Fitting a minibinder to an acidic, aromatic surface

A protein surface that mixes carboxylates with aromatic rings poses two problems at once. The rings favor a nonpolar partner that shields them from water, while the carboxylates are costly to bury unless they receive hydrogen bonds or a countercharge. The target here, a bacterial DUF4375 domain-containing protein, presents such a surface to a 71-residue helical minibinder.

Target sequence: MGFMRDIEILWDDLLEAFENPETALAYFLDRETGDIFAVPSDFDDDDFWREMEESEDRFLRIPGFDYDQERLLLHEFIRGLDNASLKGMLLRSFEGKKPYGRLDEILSFYPEEFDRYMAMKEELISDRARRWLEENDLFGAEEEDF

Starting binder: RKSVGFKFLPAYLEFLRKARSSDDIEELLEELFEKLDEVLEENPPSEDERERVIKFLDFIFESIERRYARR

Computed backbone of the complex, before any changes:
């Protein structure tokens, strides 16, 4: 029975994978070594993807920060805003729409709120990465000798 | 049937592992190049596979360049 204590996973590489917007790359963890790598998500080789699926207990797919995740973060951020003017503007700007780069444009005029959004994003991504490690038994445990 | 792209992964992952603790990326790249050539010699791509193999190799080296062409 082997766990993460026998392998080294670089935290910065893991965070890069969890920050992936899911538009061009698919990130994987090699469970045997702790290495994190990416492949083009549109790679046109059906046999490659079949072999990756057949190896899913070794090459674990790392879920990125896709549009659904960004939308959830944005809703939480808006609900917690103290600035009523900004809150109203964001609600009007993003009514049912995907959060695009326009959030950065708007928040550039509100640096304290922008810092809070980035801090919330960092915390969310870090929490997802830690939970993913736990769910996949990658945070480590001792193996018994037999 | 096996993908030639999938057969590149062991060499690429070995490169990533060694690059964590080495300042001599050029030596590691030469080693990677040799191992990828060995995979190609042992697994010559068919006509249908050739474009896919080239694209995957390009992706590997572009990824390395982005990651290791910094400070």
């Amino acid at each position: 029975m082997g766990f993460m204590r026998d392998i080294e996973i670089l935290w910065d590489d893991l965070l890069e994978a969890f920050e992936n917007p899911e538009t061009a790359l698919a990130y994987f963890l090699d469970r045997e070594t702790g290495d994190i790598f990416a492949v083009p998500s549109d790679f046109d080789d059906d046999d490659f993807w079949r072999e990756m699926e057949e190896s899913e207990d070794r090459f674990l797919r790392i879920p990125g920060f896709d549009y659904d995740q960004e939308r959830l973060l944005l809703h939480e951020f808006i609900r917690g805003l103290d600035n009523a003017s900004l809150k109203g503007m964001l609600l009007r700007s993003f009514e049912g729409k995907k959060p695009y780069g326009r959030l950065d444009e708007i928040l550039s005029f509100y640096p304290e709120e922008f810092d809070r959004y980035m801090a919330m994003k960092e915390e969310l991504i870090s929490d997802r990465a830690r939970r993913w490690l736990e769910e996949n038994d990658l945070f480590g445990a001792e193996e018994e000798d037999f | 049937r096996k993908s030639v792209g999938f057969k590149f992964l062991p060499a690429y992952l070995e490169f990533l592992r060694k690059a964590r603790s080495s300042d001599d990326i050029e030596e590691l790249l030469e080693e990677l190049f040799e191992k990828l050539d060995e995979v190609l010699e042992e697994n010559p791509p068919s006509e249908d596979e050739r474009e896919r193999v080239i694209k995957f190799l390009d992706f590997i080296f572009e990824s390395i360049e982005r990651r290791y062409a910094r400070r």

All structures are predicted, and every binding outcome is computed from their interfaces rather than measured.

In the starting model, binder Ser3 sits in a loop beside target Asp45, Asp47, Phe48 and Glu51. The binder's first helix lays Phe6, Leu9 and Leu13 across a patch built around target Phe37, Phe48 and Phe59, then offers Arg17 and Arg20 to target Asp35. Its third helix brings Arg52, Phe56 and its own Phe59 against the target stretch from Ala38 to Asp45, and its Arg67 pairs with target Asp13.

The first design carries p.Phe33Arg and p.Phe56Tyr, and its computed binding is essentially unaltered. Binder position 33, in the second helix, makes no lasting contact with either side chain. Tyrosine at 56 keeps target Pro40, Phe43 and Phe48 but gives up Val39, so the added hydroxyl seems tolerable. The starting sequence remains the best design so far.

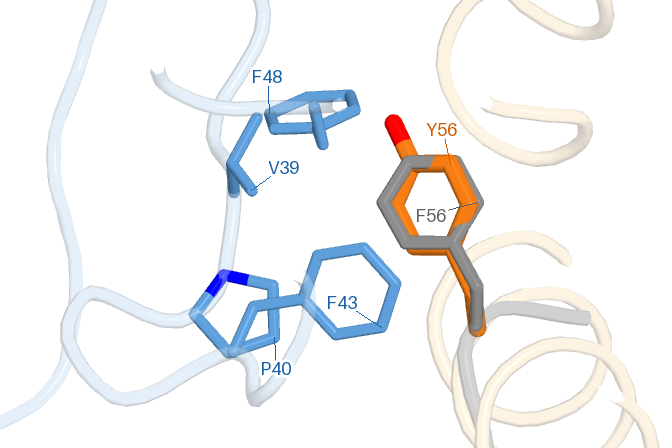
The p.Phe56Tyr edit, with the old side chain gray, the new one orange and target Val39, Pro40, Phe43 and Phe48 blue. Each close-up shows one of several predicted models, with close polar atoms joined by dashes; the text goes by what most predictions agree on, which may be fewer bonds.

The predicted consequence of p.Leu9Tyr with p.Phe59Met is greatly weakened binding. Binder Leu9 originally rests on target Phe37, and binder Phe59 covers target Leu25, Ala38, Val39 and Pro40. The edited binder cannot be placed reliably. Reshaping both nonpolar contacts may spoil the fit, though neither edit can be singled out.

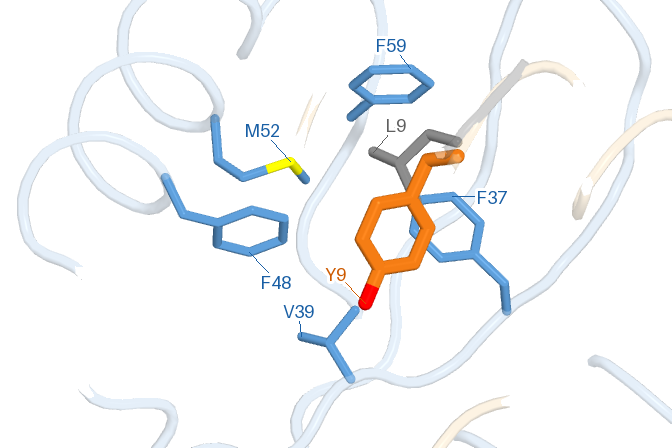
The p.Leu9Tyr edit laid onto the earlier pose, near target Phe37, Phe48 and Phe59.

Modelled affinity following p.Ser3Arg and p.Arg20Lys turns out far lower. Binder Ser3 starts with hydrogen bonds to target Asp45 and Glu51, while binder Arg20 bonds to the backbone of target Glu8 and Gly34 and pairs with Asp35. No dependable arrangement emerges for the variant. Its extra positive charge is evidently not enough, even against an acidic surface.

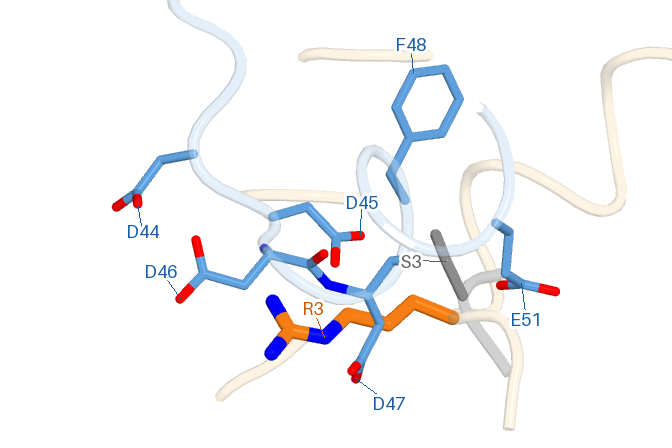
The p.Ser3Arg edit laid onto the earlier pose, near target Asp45, Asp47, Phe48 and Glu51.

For p.Lys2Arg with p.Ser3His, the computation gives much weaker binding. Binder Lys2 only grazes target Glu51 beforehand, whereas binder Ser3 is closely engaged. That makes the bulky histidine the likelier cause, but the variant's placement is too uncertain to confirm it.

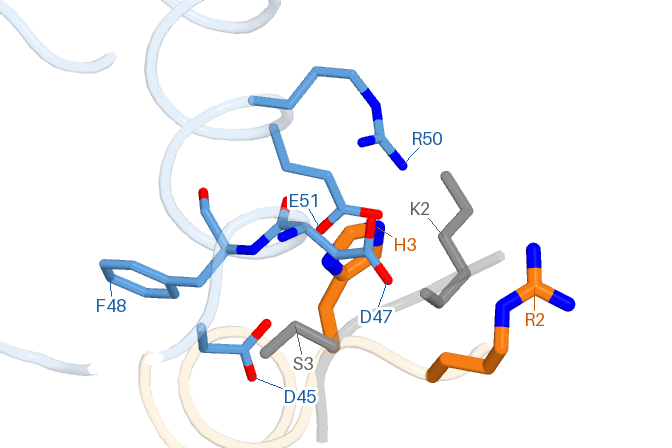
The p.Ser3His and p.Lys2Arg edits with target Asp45, Asp47, Phe48, Arg50 and Glu51.

The expected consequence of p.Phe6Ile with p.Phe56Tyr is weakened binding. Binder Phe6 lies against target Phe48, Glu51, Met52 and Phe59; isoleucine picks up Asp47 but no longer reaches Met52 or Phe59. Binder Tyr56 retains only target Phe43. Since that tyrosine is tolerated in the first design, the shorter, branched residue at 6 probably accounts for much of the loss.

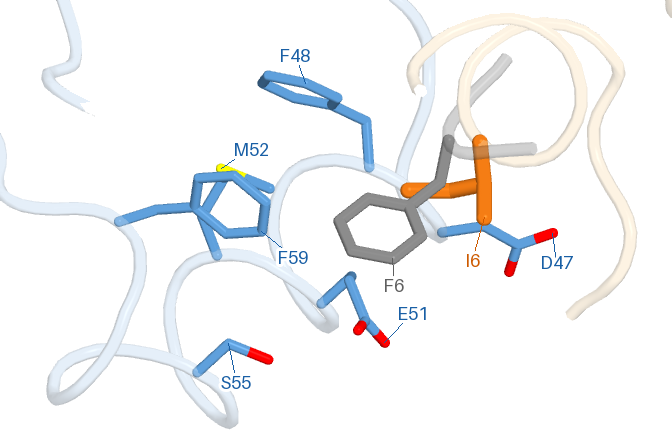
The p.Phe6Ile edit with target Asp47, Phe48, Glu51, Met52 and Phe59.

Predicted affinity following p.Phe56Glu and p.Arg67Tyr turns out far lower. Glutamate at binder 56 keeps target Phe43, loses Val39, Pro40 and Phe48, and brings a negative charge close to Asp45. Tyrosine at 67 forfeits the salt bridge to target Asp13. Lost nonpolar cover and charge repulsion together offer a plausible explanation.

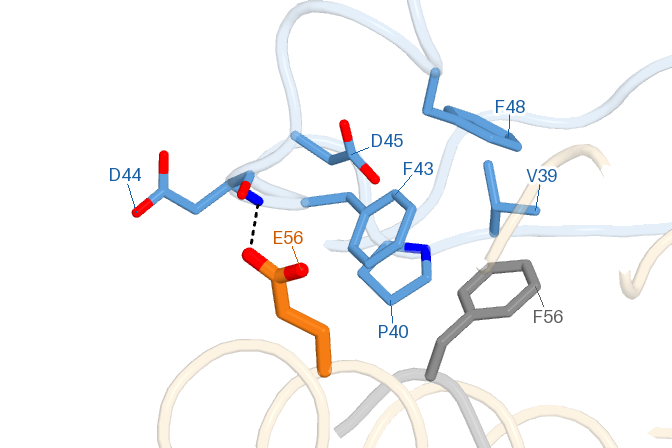
The p.Phe56Glu edit with target Val39, Pro40, Phe43, Asp45 and Phe48.

Computed binding for p.Arg17Glu with p.Arg67Ile is weaker. At binder position 17, a salt bridge to target Asp35 becomes an encounter between like charges, with the glutamate leaning on target Thr33. Binder Ile67 finds nothing to replace target Asp13. Both edits remove attraction, and the charge reversal probably adds a penalty.

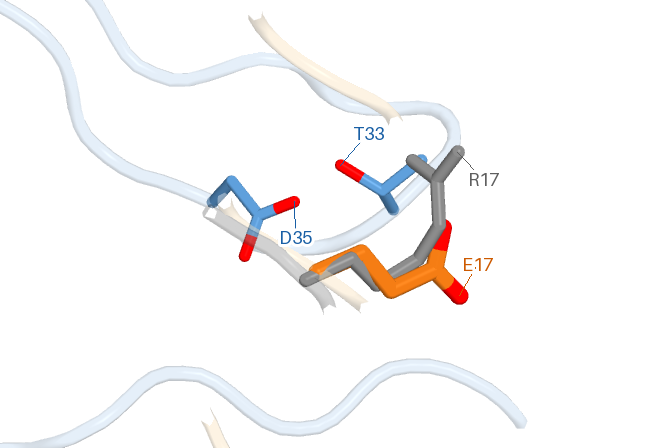
The p.Arg17Glu edit with target Thr33 and Asp35.

The modelled consequence of p.Arg1Ser with p.Arg67Gln is preserved binding. Binder Arg1 only brushes target Asp47 and Glu51, and neither new residue holds a persistent contact. The salt bridge to target Asp13 disappears at no evident net cost, suggesting that it is dispensable. With no gain, neither edit is carried forward.

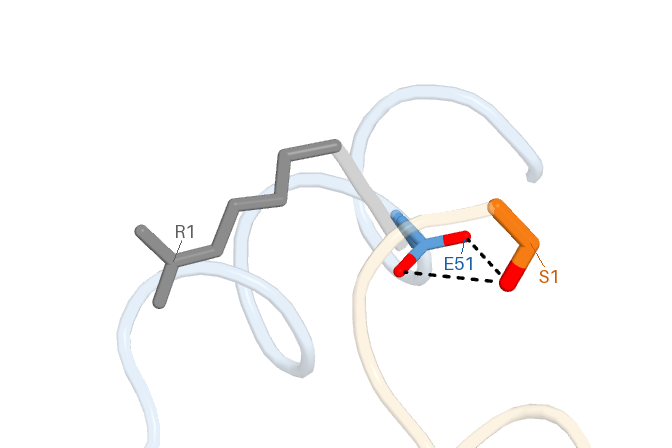
The p.Arg1Ser edit near target Glu51, with the old binder laid onto the new pose.

Affinity following p.Ser3Tyr and p.Phe6Ala is predicted to be far lower. One edit puts a large ring where the binder's serine bonds to target Asp45, and the other removes the ring that reaches target Met52 and Phe59. The model finds no trustworthy docking, so crowding at one site and a cavity at the other remain inferences.

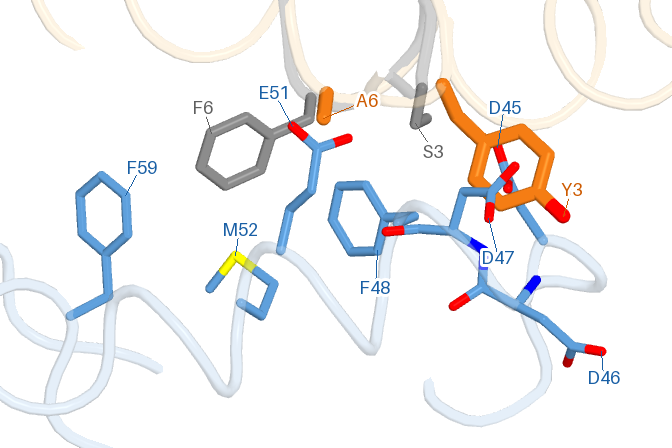
The p.Ser3Tyr and p.Phe6Ala edits laid onto the earlier pose, near target Asp45, Phe48, Met52 and Phe59.

For p.Phe6Ala with p.Arg52Lys, computed binding is much weaker. Binder Ala6 scarcely reaches target Phe48 and Glu51 and loses Met52 and Phe59. Binder Lys52 keeps arginine's hydrogen bond to the backbone of target Asp44 but leaves Phe43. Elsewhere, binder Ser3 loses its bond to target Asp45. The result fits a need for a ring at 6, although the lysine may contribute.

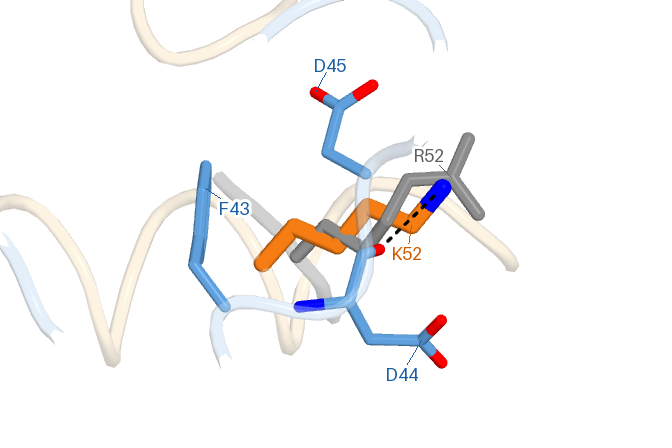
The p.Arg52Lys edit with target Phe43, Asp44 and Asp45.

The predicted consequence of p.Leu9Thr with p.Arg67Lys is sharply weakened binding. No reliable complex is available to inspect. Because binder position 67 accepts glutamine in an earlier design, suspicion falls on threonine, which is shorter and more polar than the leucine that covers target Phe37.

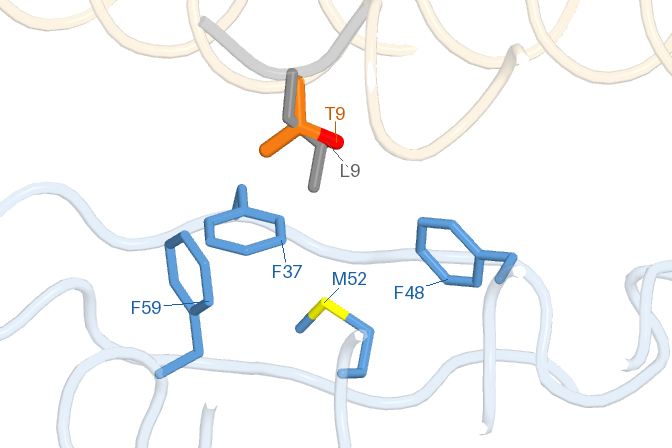
The p.Leu9Thr edit with target Phe37, Phe48, Met52 and Phe59.

Modelled affinity following p.Arg1His and p.Ser3Asn turns out lower. Binder Asn3 reproduces the serine's contacts, including the hydrogen bonds to target Asp45 and Glu51, and binder His1 stays peripheral. Farther away, binder Arg52 lets go of target Asp44. The contacts at the edited positions do not explain the decline.

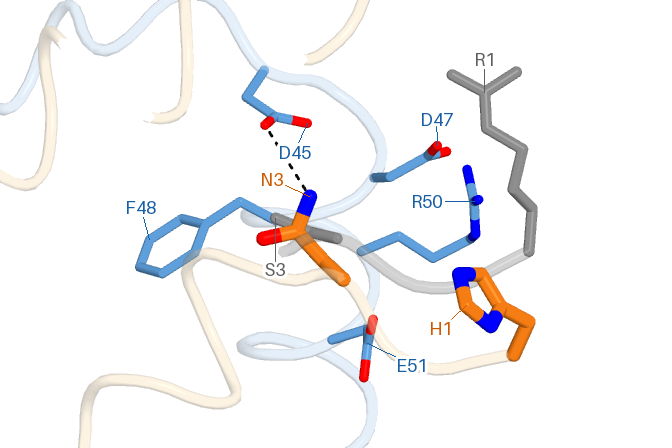
The p.Ser3Asn and p.Arg1His edits with target Asp45, Asp47, Phe48 and Glu51.

The computation for p.Ser3Tyr with p.Arg20His gives much weaker binding. The binder's position is again unresolved. Tyrosine may be too large for the serine's niche beside target Asp45, and histidine lacks the reach and dependable charge with which binder Arg20 engages target Glu8, Gly34 and Asp35. Either could be responsible.

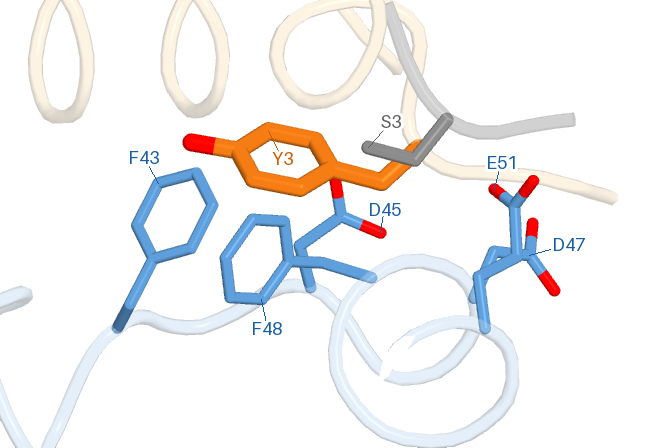
The p.Ser3Tyr edit laid onto the earlier pose, near target Phe43, Asp45, Asp47 and Phe48.

The expected consequence of p.Leu13Ile with p.Arg52Pro is strengthened binding. Binder Ile13 keeps leucine's contacts with target Asp30, Phe37 and Phe59 and adds Asp35. Binder Pro52 rests on target Phe43, giving up arginine's hold on Asp44 and Asp45. Isoleucine may fit more closely, or proline may stiffen the early part of the third helix; their shares cannot be separated. Both edits are kept, making this the best design so far.

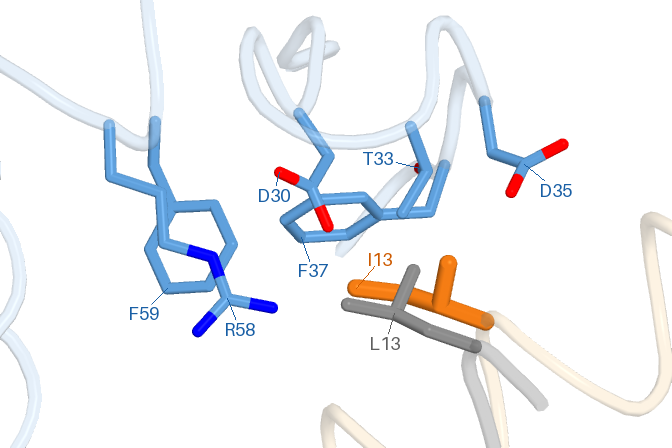
The p.Leu13Ile edit with target Asp30, Asp35, Phe37 and Phe59.

On that background, predicted affinity following p.Arg1Ser and p.Phe56Tyr turns out higher. Binder Arg1, which now has a salt bridge to target Asp47 and a backbone hydrogen bond to Arg50, gives way to a serine bonded to target Glu51. Neighboring binder Lys2 gains contacts with target Asp47 and Glu51. Binder Tyr56 holds target Val39, Pro40 and Phe43 but loses Phe48, and binder Arg17 loses its salt bridge.

A better-seated terminal loop may explain the gain. Each edit appears earlier in a neutral pair, so their value seems to depend on context. Both are carried forward in the new best design so far.

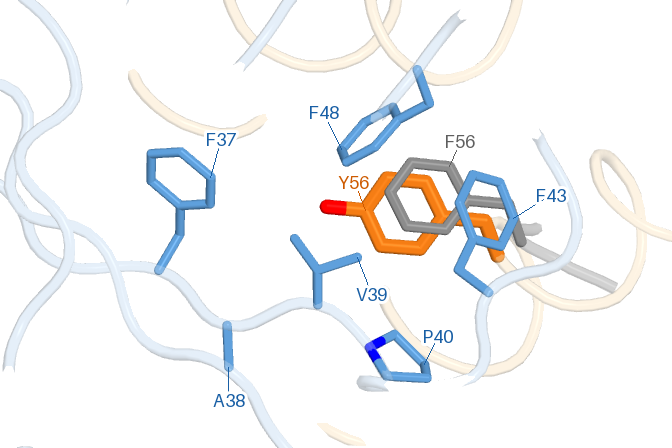
The p.Phe56Tyr edit with target Val39, Pro40, Phe43 and Phe48.

Computed binding for p.Lys2Pro with p.Ser3Gly is weaker than for the best design so far. Both new residues only skim the target. The hydrogen bond from binder position 3 to target Asp45 vanishes, as do those from positions 1 through 3 to target Glu51. Glycine's missing hydroxyl and greater flexibility could loosen the whole loop.

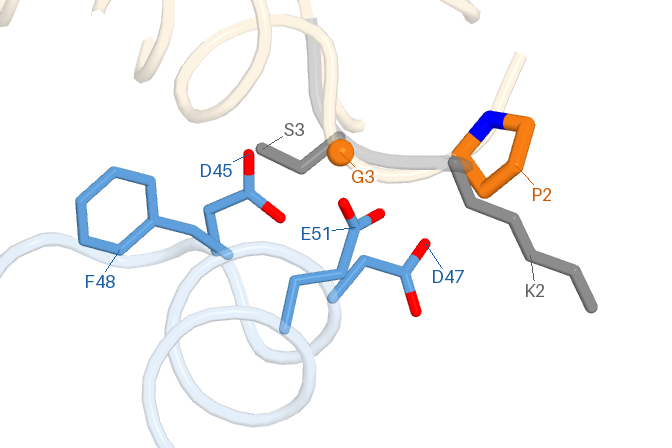
The p.Ser3Gly and p.Lys2Pro edits with target Asp45, Asp47, Phe48 and Glu51.

The modelled consequence of p.Gly5Phe with p.Arg20Ile is greatly weakened binding. The variant has no convincing placement. Binder Gly5 lies just within reach of target Asp45 and Phe48, where a ring may not fit, and isoleucine cannot supply the side-chain hydrogen bonds or salt bridge of binder Arg20.

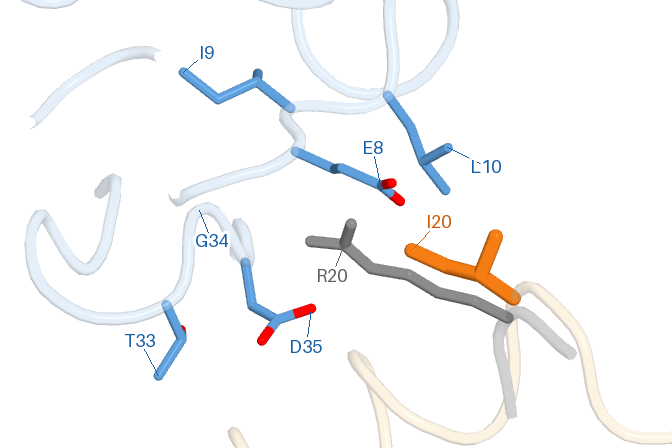
The p.Arg20Ile edit laid onto the earlier pose, near target Glu8, Leu10, Gly34 and Asp35.

Predicted affinity following p.Lys2Pro and p.Glu49Gln turns out about unchanged. Binder Pro2 again gives up lysine's contacts with target Asp47 and Glu51, while binder position 49 goes from no stable contact to a faint one with target Asp44 and Asp45. Proline's tolerance here points to glycine at 3 as the earlier liability, unless the glutamine compensates. Neither edit is kept.

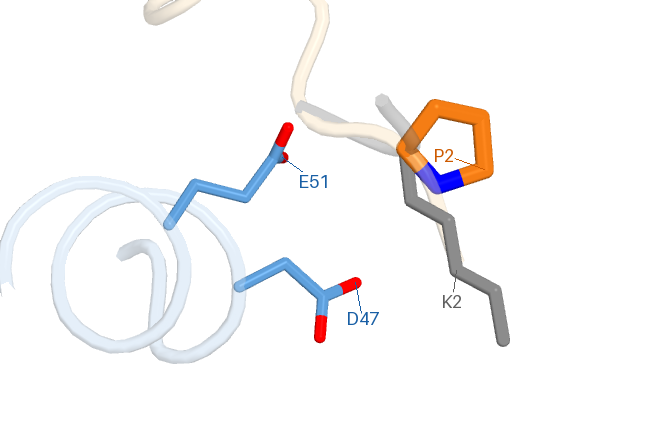
The p.Lys2Pro edit with target Asp47 and Glu51.

For p.Phe6Tyr with p.Pro52Lys, computed binding is weaker. Binder Tyr6 keeps the phenylalanine's contacts and adds a hydrogen bond to target Ser55. Binder Lys52 hardly engages target Phe43 and Asp44, on which proline sits in the best design so far. Losing proline may be the cost, or the new bond may not repay stripping water from the hydroxyl. The edits are set aside.

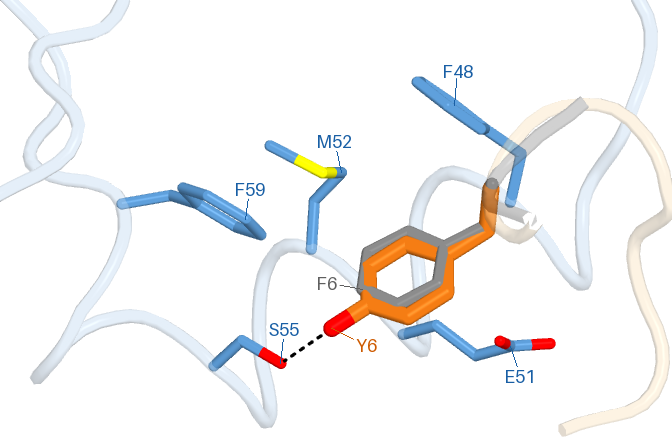
The p.Phe6Tyr edit with target Phe48, Glu51, Met52, Ser55 and Phe59.

The best design overall combines p.Arg1Ser, p.Leu13Ile, p.Arg52Pro and p.Phe56Tyr. It is predicted to bind far better than the starting binder, and its interface is modelled with confidence.

Final binder: SKSVGFKFLPAYIEFLRKARSSDDIEELLEELFEKLDEVLEENPPSEDEREPVIKYLDFIFESIERRYARR

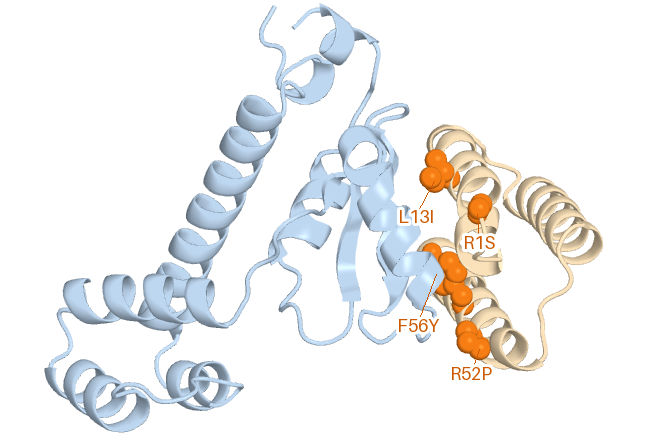
The final complex, with the target pale blue, the binder pale orange and the side chains that differ from the start as orange spheres.

The predictions favor a binder with a closely fitted nonpolar center. On the first helix, that means phenylalanine at 6, leucine at 9 and isoleucine at 13 over target Phe37, Phe48, Met52 and Phe59, with binder Tyr12 and Leu16 adding cover. On the third helix, it means proline at 52, an aromatic ring at 56 and phenylalanine at 59, facing target Leu25, Ala38, Val39, Pro40 and Phe43.

Around that center, they favor well-placed polar groups: serine at binder position 3 for target Asp45 and Glu51, and arginine at 20 for target Asp35 and the nearby backbone. Positive charge at binder positions 1, 2 and 67 appears optional. Since the edits all come in pairs, each preference is an inference. On that footing, the things to avoid are enlarging or removing the side chain at binder position 3, shrinking the ring at 6, putting threonine or tyrosine at 9, replacing the arginine at 20, and placing carboxylates at 17 or 56, where they face the target's own.